Fitting a minibinder to the flagellar chaperone FliS

The surface our binder covered was a helical patch on FliS, the flagellar secretion chaperone of a Bacillota bacterium. It offered leucine, methionine and isoleucine side chains among polar and charged neighbours. Every structure and binding outcome I describe was computed, and none was measured in an assay.

The target sequence: MKMMPNPYAQYRQTQVQTAAPEQLIVMLYDGVIKFGLKAKECIANRDMAGANAALIRVQDIISELQLSINDEAGEIAQQLRSLYDYFYRRALDANLAKDVAIIDEIVNMVRDLRSTWVEAIMLARRQAGAADGNC

The starting binder, 68 residues long: SERLRQLAENARPGIRLLRRLGIIDDDQFRRLERRLEEAFRLVDAGAPDRVVERVLERFFEEAQEAVR

Computed backbone of the complex, before any changes:
């Protein structure tokens, strides 16, 4: 039996039982990336109203991620809460300054989290399918 | 099975959230909703888990494309 070294996999298993499904979390991360990249495009085109609207979407999605945290998951839930609070503050900073570098910081960190969640989902699917297809 | 029913039940508020946040539009939301209705009908009819899983896989693939 393969031990899962990914703490997000343990958190995801708890969350499936009590809160949002794992695919929704990945799609919320995709939303952050989508509107982050949109904000960069708007800034490059000097469309500051469009940049503001896109970064407000990023902030709204981060708020939903904060609400999705299952506090029963202990230490990992607190780490996610601290991280999402940081993302929210940085999104505010990026919007005030129209600073592409801050947007890149958020997008890159969210891509890393997304990859971690996708890996955790794939492990869970292998475990669920062990009798069928796991060699 | 109960696991697949729970997965499908959790997905409905999920696509409503994606719509509310502007991540998907009304047409995408309606298509995804119809996919979930199909999955619920199959679960209620006692379809094999494999059949239900295939419909849910399609649902999530379509949701991921819609988000992009």
């Amino acid at each position: 039996m393969k031990m899962m070294p990914n703490p997000y996999a343990q958190y995801r298993q708890t969350q499936v039982q009590t809160a949002a499904p794992e695919q929704l979390i990945v799609m919320l991360y995709d939303g952050v990336i989508k509107f982050g990249l949109k904000a960069k495009e708007c800034i490059a085109n000097r469309d500051m109203a469009g940049a503001n609207a896109a970064l407000i979407r990023v902030q709204d999605i981060i708020s939903e991620l904060q609400l999705s945290i299952n506090d029963e998951a202990g230490e990992i839930a607190q780490q996610l809460r601290s991280l999402y609070d940081y993302f929210y503050r940085r999104a505010l900073d990026a919007n005030l300054a129209k600073d592409v570098a801050i947007i890149d910081e958020i997008v890159n960190m969210v891509r890393d989290l997304r990859s971690t969640w996708v890996e955790a989902i794939m492990l869970a699917r292998r475990q669920a399918g062990a009798a069928d297809g796991n060699c | 099975s109960e696991r697949l029913r729970q997965l499908a039940e959790n997905a409905r508020p999920g696509i409503r959230l994606l719509r509310r946040l502007g991540i998907i539009d009304d047409d995408q939301f309606r298509r995804l909703e119809r996919r979930l209705e199909e999955a619920f009908r199959l679960v209620d009819a006692g379809a094999p888990d494999r059949v239900v899983e295939r419909v849910l896989e399609r649902f999530f693939e379509e949701a991921q494309e819609a988000v992009r």

At each step, a script made one or more swaps in the best binder so far, which I'll call the parent.

We began with Q64L, and with it in place, predicted binding fell. Binder Gln64, on helix 3, had only grazed target Val26 and Met27. The leucine variant had no reliable bound arrangement, a loss those light contacts did not explain.

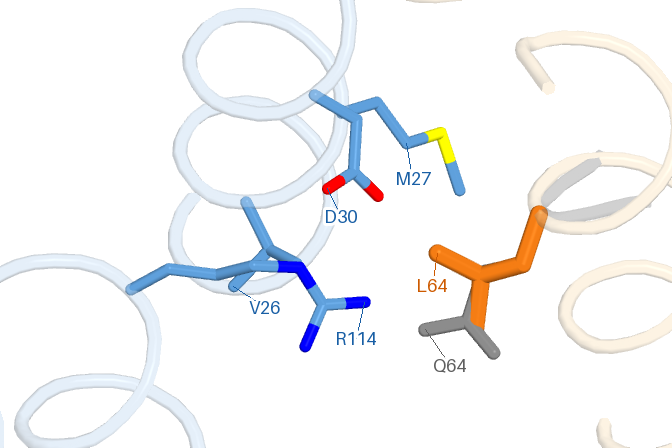
Q64L, with the old side chain gray, the new one orange, and target Val26, Met27, Asp30 and Arg114 blue. Only one of the repeated predictions is pictured each time, with dashes for its possible hydrogen bonds; the text goes by what most predictions agree on, which may be fewer bonds.

For the variant with R20N and L21E, binding probably deteriorated sharply. On binder helix 1, Arg20 had brushed target Arg57 and Glu64, while Leu21 lay against target Asp60, Ile61 and Glu64. The variant could not be placed with confidence. I suspected repulsion between the new glutamate and those two acids, though losing the arginine could also have mattered.

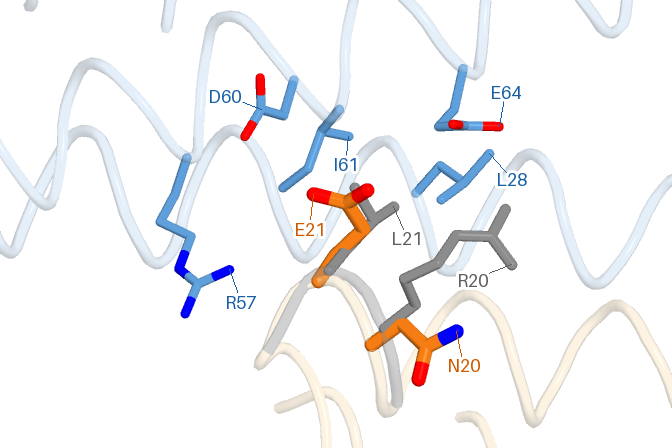
R20N and L21E beside target Arg57, Asp60, Ile61 and Glu64.

Next came N10E, and the direction of predicted binding was upward. Binder Asn10, on helix 1, had rested on target Pro21; the glutamate only skimmed target Ala20 and Pro21. Meanwhile, binder Gln64 settled against target Met27, so the benefit may have been indirect. This variant became the parent.

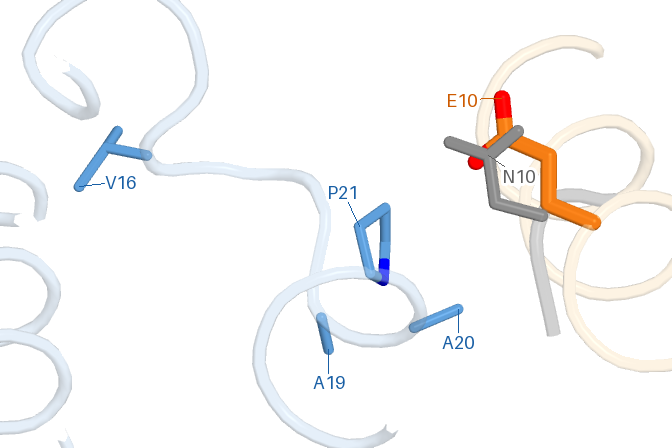
N10E near target Val16, Ala19, Ala20 and Pro21.

I'd call V67L a heavy loser for predicted binding. Binder Val67, near the end of helix 3, had sat against target Met27 and Asp30, and with leucine no convincing complex emerged. Both side chains are hydrophobic, so my inference was that the longer one lacked room.

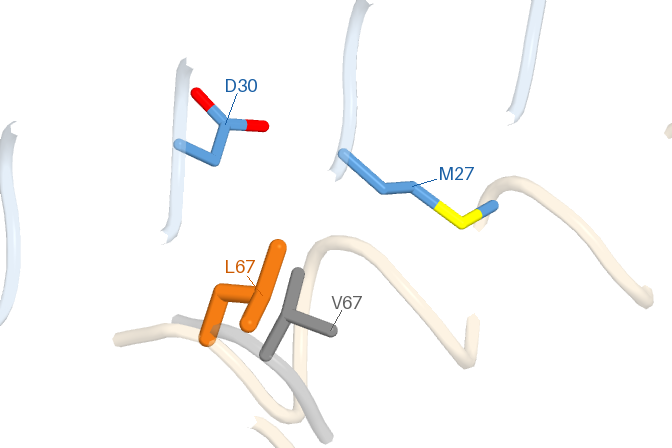
V67L beside target Met27 and Asp30.

The modelled outcome of V43I with F60L was an improvement. Binder position 43, on helix 2, made no lasting target contact either way. On helix 3, binder Phe60 had leaned on target Ala20 and Gln23, whereas leucine met target Ala19 and Gln23. The smaller side chain may have fitted better, but neither swap was tested alone. Both went into the parent.

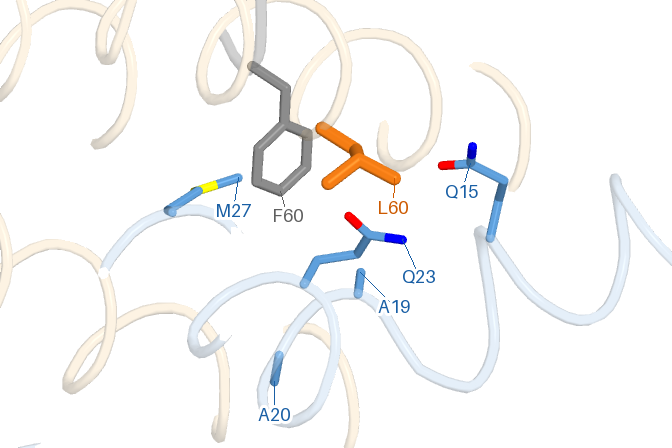
F60L among target Ala19, Ala20, Gln23 and Met27.

The consequence of L18K with L21Q was greatly weakened predicted binding. On helix 1, binder Leu18 had covered target Leu24 and Met27, and binder Leu21 had covered target Ile61 and the acids beside it. The variant found no dependable pose, plausibly because charged and polar groups are costly to bury against hydrophobic side chains.

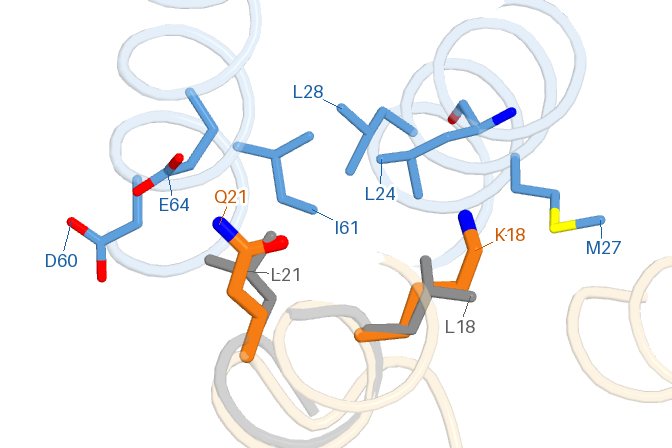
L18K and L21Q, laid onto the parent's pose, near target Leu24, Met27 and Ile61.

With E61A in place, predicted binding stayed about level. Neither glutamate nor alanine at this helix 3 position kept in touch with the target, which presumably made the charge dispensable. The parent was retained.

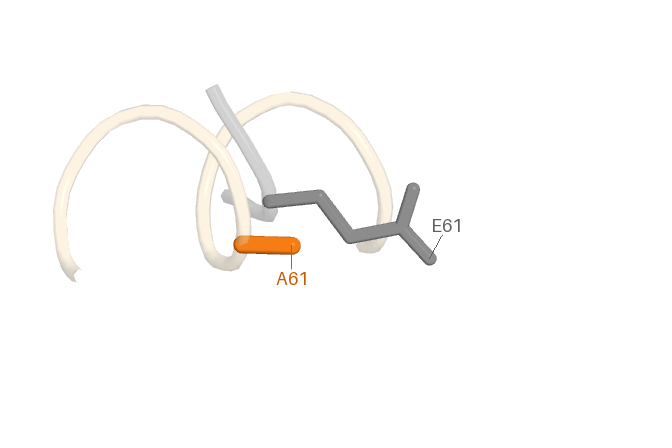
E61A, with no target residue close enough to draw.

For the variant with E10A and Q64A, binding probably deteriorated a great deal. Binder position 10 had no persistent target contact before or after. Binder Gln64, however, by now donated or accepted a hydrogen bond with target Gln23, and alanine managed only a faint touch on target Met27. That lost bond was my likelier suspect, although the pairing left the blame unsettled.

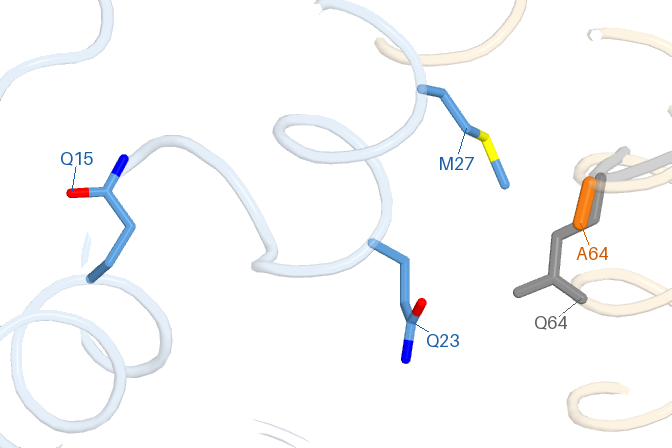
Q64A near target Gln15, Gln23 and Met27.

Then came L21K with E57D, and the predicted direction was steeply downward. Binder Glu57, on helix 3, had held no regular target contact, while binder Leu21 had nestled against target Asp60, Ile61 and Glu64. Lysine might have seemed a match for those acids, yet no trustworthy pose resulted. That suggested hydrophobic cover for Ile61 mattered more than complementary charge.

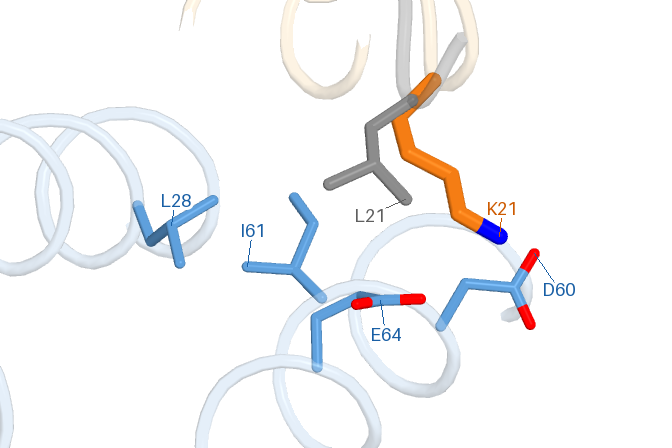
L21K, laid onto the parent's pose, near target Leu28, Asp60, Ile61 and Glu64.

I'd call L17Q a loser for modelled binding. Binder Leu17, on helix 1, had lain along target Glu64. Glutamine kept that contact and added a hydrogen bond to it. Perhaps the bond did not repay the cost of stripping water from two polar groups.

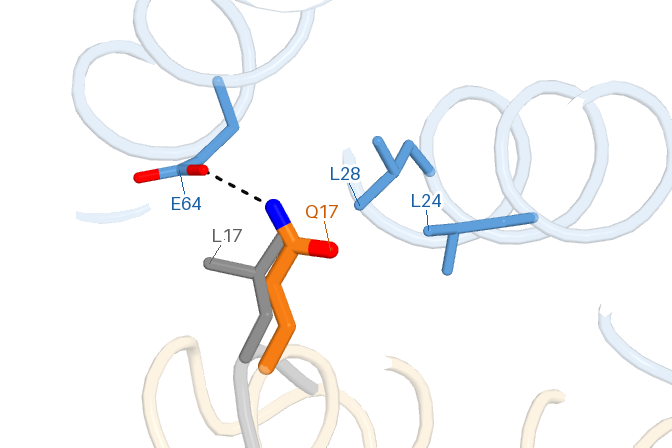
L17Q beside target Leu24, Leu28 and Glu64.

The computed outcome of A63V was a large loss. Binder Ala63, on helix 3, had pressed against target Met27, and so did valine, so the contacts alone gave no explanation. The branched side chain may have crowded a close fit, and valine also suits a helix less well.

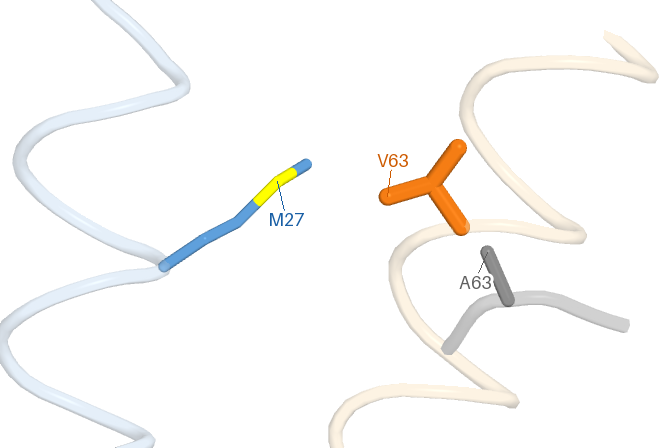
A63V beside target Met27.

The expected consequence of L17V with I23L was weakened binding. Valine at binder position 17 still met target Glu64. In the binder's loop, Ile23 had touched target Leu28, Gly31 and Ile61, with a backbone hydrogen bond to target Lys34. Leucine kept only Gly31 of these and picked up target Phe35. Isoleucine's shape seemed the better match, though the valine could have shared the blame.

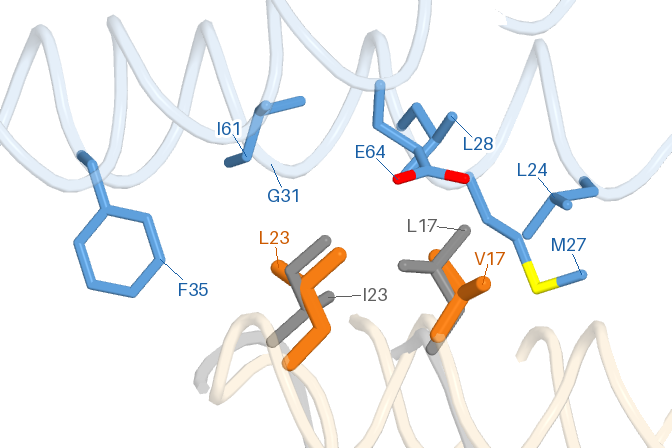
L17V and I23L among target Leu28, Gly31, Phe35, Ile61 and Glu64.

With A11L in place, predicted binding fell a long way. Binder Ala11, on helix 1, had scarcely reached target Ala20. Leucine made firmer contact, with target Pro21, but binder Gln64 lost its hydrogen bond to target Gln23. Added bulk on one helix may have unseated another.

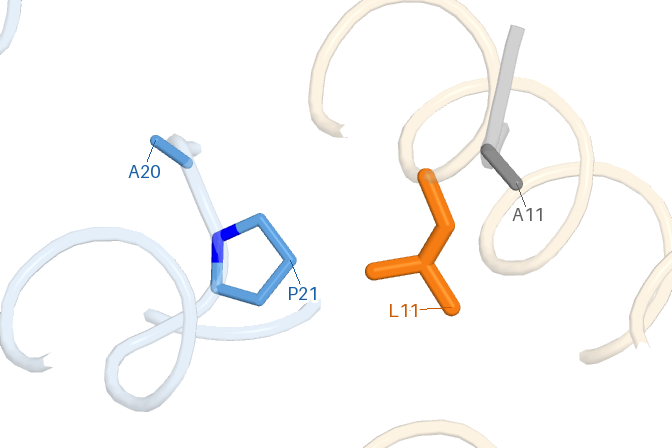
A11L near target Ala20 and Pro21.

For the Q64M variant, binding probably deteriorated. Binder Gln64's hydrogen bond to target Gln23 gave way to glancing contacts with target Gln23 and Met27. Methionine has similar reach but no amide, which pointed to the polar group as the useful part.

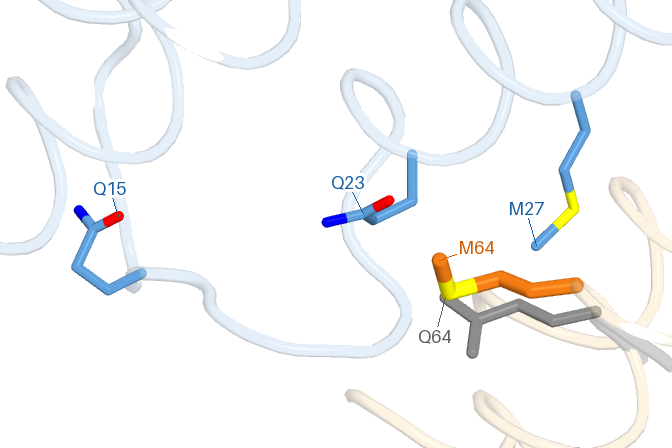
Q64M near target Gln15, Gln23 and Met27.

The next step paired Q64H with V67A, and the predicted direction was upward. Binder His64 preserved the hydrogen bond to target Gln23 and also rested on target Val26 and Met27. Binder Ala67 kept valine's contact with target Met27 and gave up target Asp30, while the backbones of binder Ala66 and Ala67 gained hydrogen bonds to target Lys34. A polar ring could both bond and pack, and a smaller side chain might have let the helix end approach. Both swaps entered the parent, their contributions unseparated.

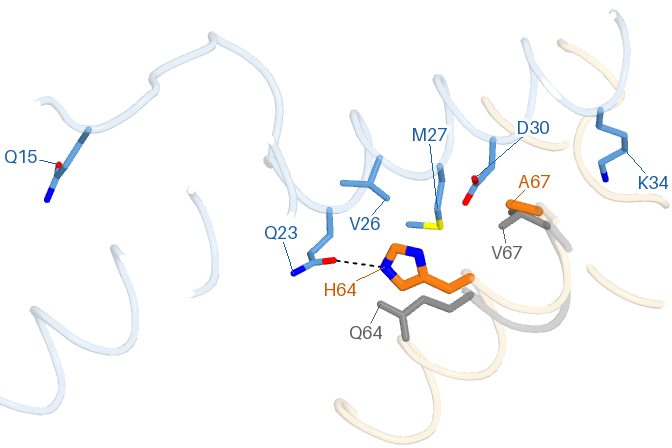
Q64H and V67A among target Gln23, Val26, Met27, Asp30 and Lys34.

I'd call L21F a loser for predicted binding, by a wide margin. Phenylalanine retained binder Leu21's contacts with target Arg57, Asp60, Ile61 and Glu64, and reached target Leu28 too. However, the salt bridge from binder Arg20 to target Glu64 disappeared. The ring may have been too bulky to leave that neighbouring pair in position.

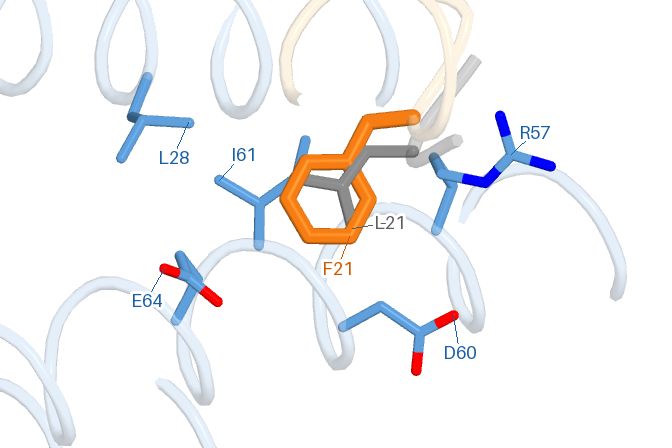
L21F among target Leu28, Arg57, Asp60, Ile61 and Glu64.

The modelled outcome of L7T with L17T was essentially no change. On helix 1, binder position 7 had no sustained target contact as either residue, and binder Thr17 lay against target Glu64 as leucine had. A small polar residue appeared tolerable there, at least in this pairing. The parent stayed.

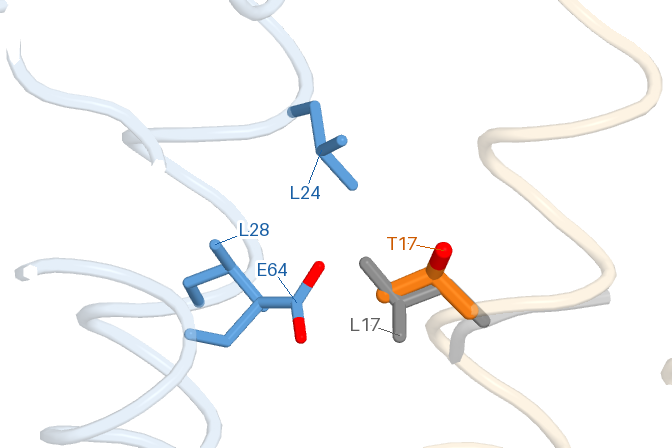
L17T beside target Leu24, Leu28 and Glu64.

The best design overall carried N10E, V43I, F60L, Q64H and V67A. It was predicted to bind far better than the start, with a confidently modelled interface.

Its sequence: SERLRQLAEEARPGIRLLRRLGIIDDDQFRRLERRLEEAFRLIDAGAPDRVVERVLERFLEEAHEAAR

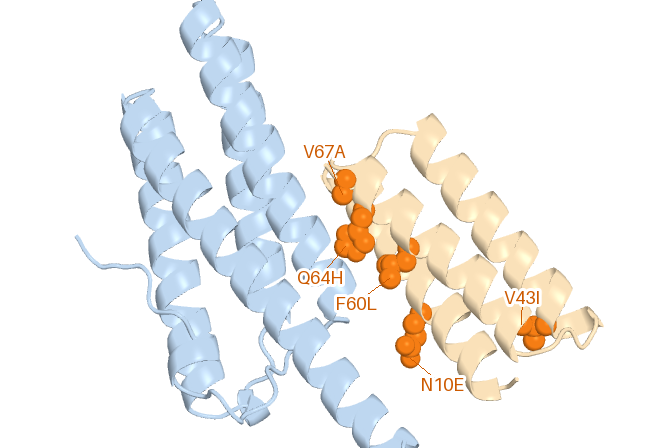
The whole final complex, with the target pale blue, the binder pale orange, and side chains that differ from the start as orange spheres.

So what did this target want? The predictions favored a hydrophobic centre of the right shape: binder Leu18 on target Leu24 and Met27, binder Leu21 on target Ile61, and binder Ile23 on target Leu28, Gly31 and Ile61. On helix 3, they favored small side chains at binder positions 63 and 67 against target Met27, and a hydrogen-bonding one at 64 for target Gln23, with binder Leu60 alongside. At the edges, the best design held target Glu64 with binder Arg20, and target Lys34 with backbone hydrogen bonds.

The predictions went against variants with charged or polar residues at binder positions 18 and 21, though those were only tried in paired swaps. They also disfavored an aromatic ring at 21, glutamine at 17, nonpolar side chains at 64, and extra bulk at 11, 63 or 67. An added contact was a poor bargain in these models when a polar link elsewhere disappeared with it.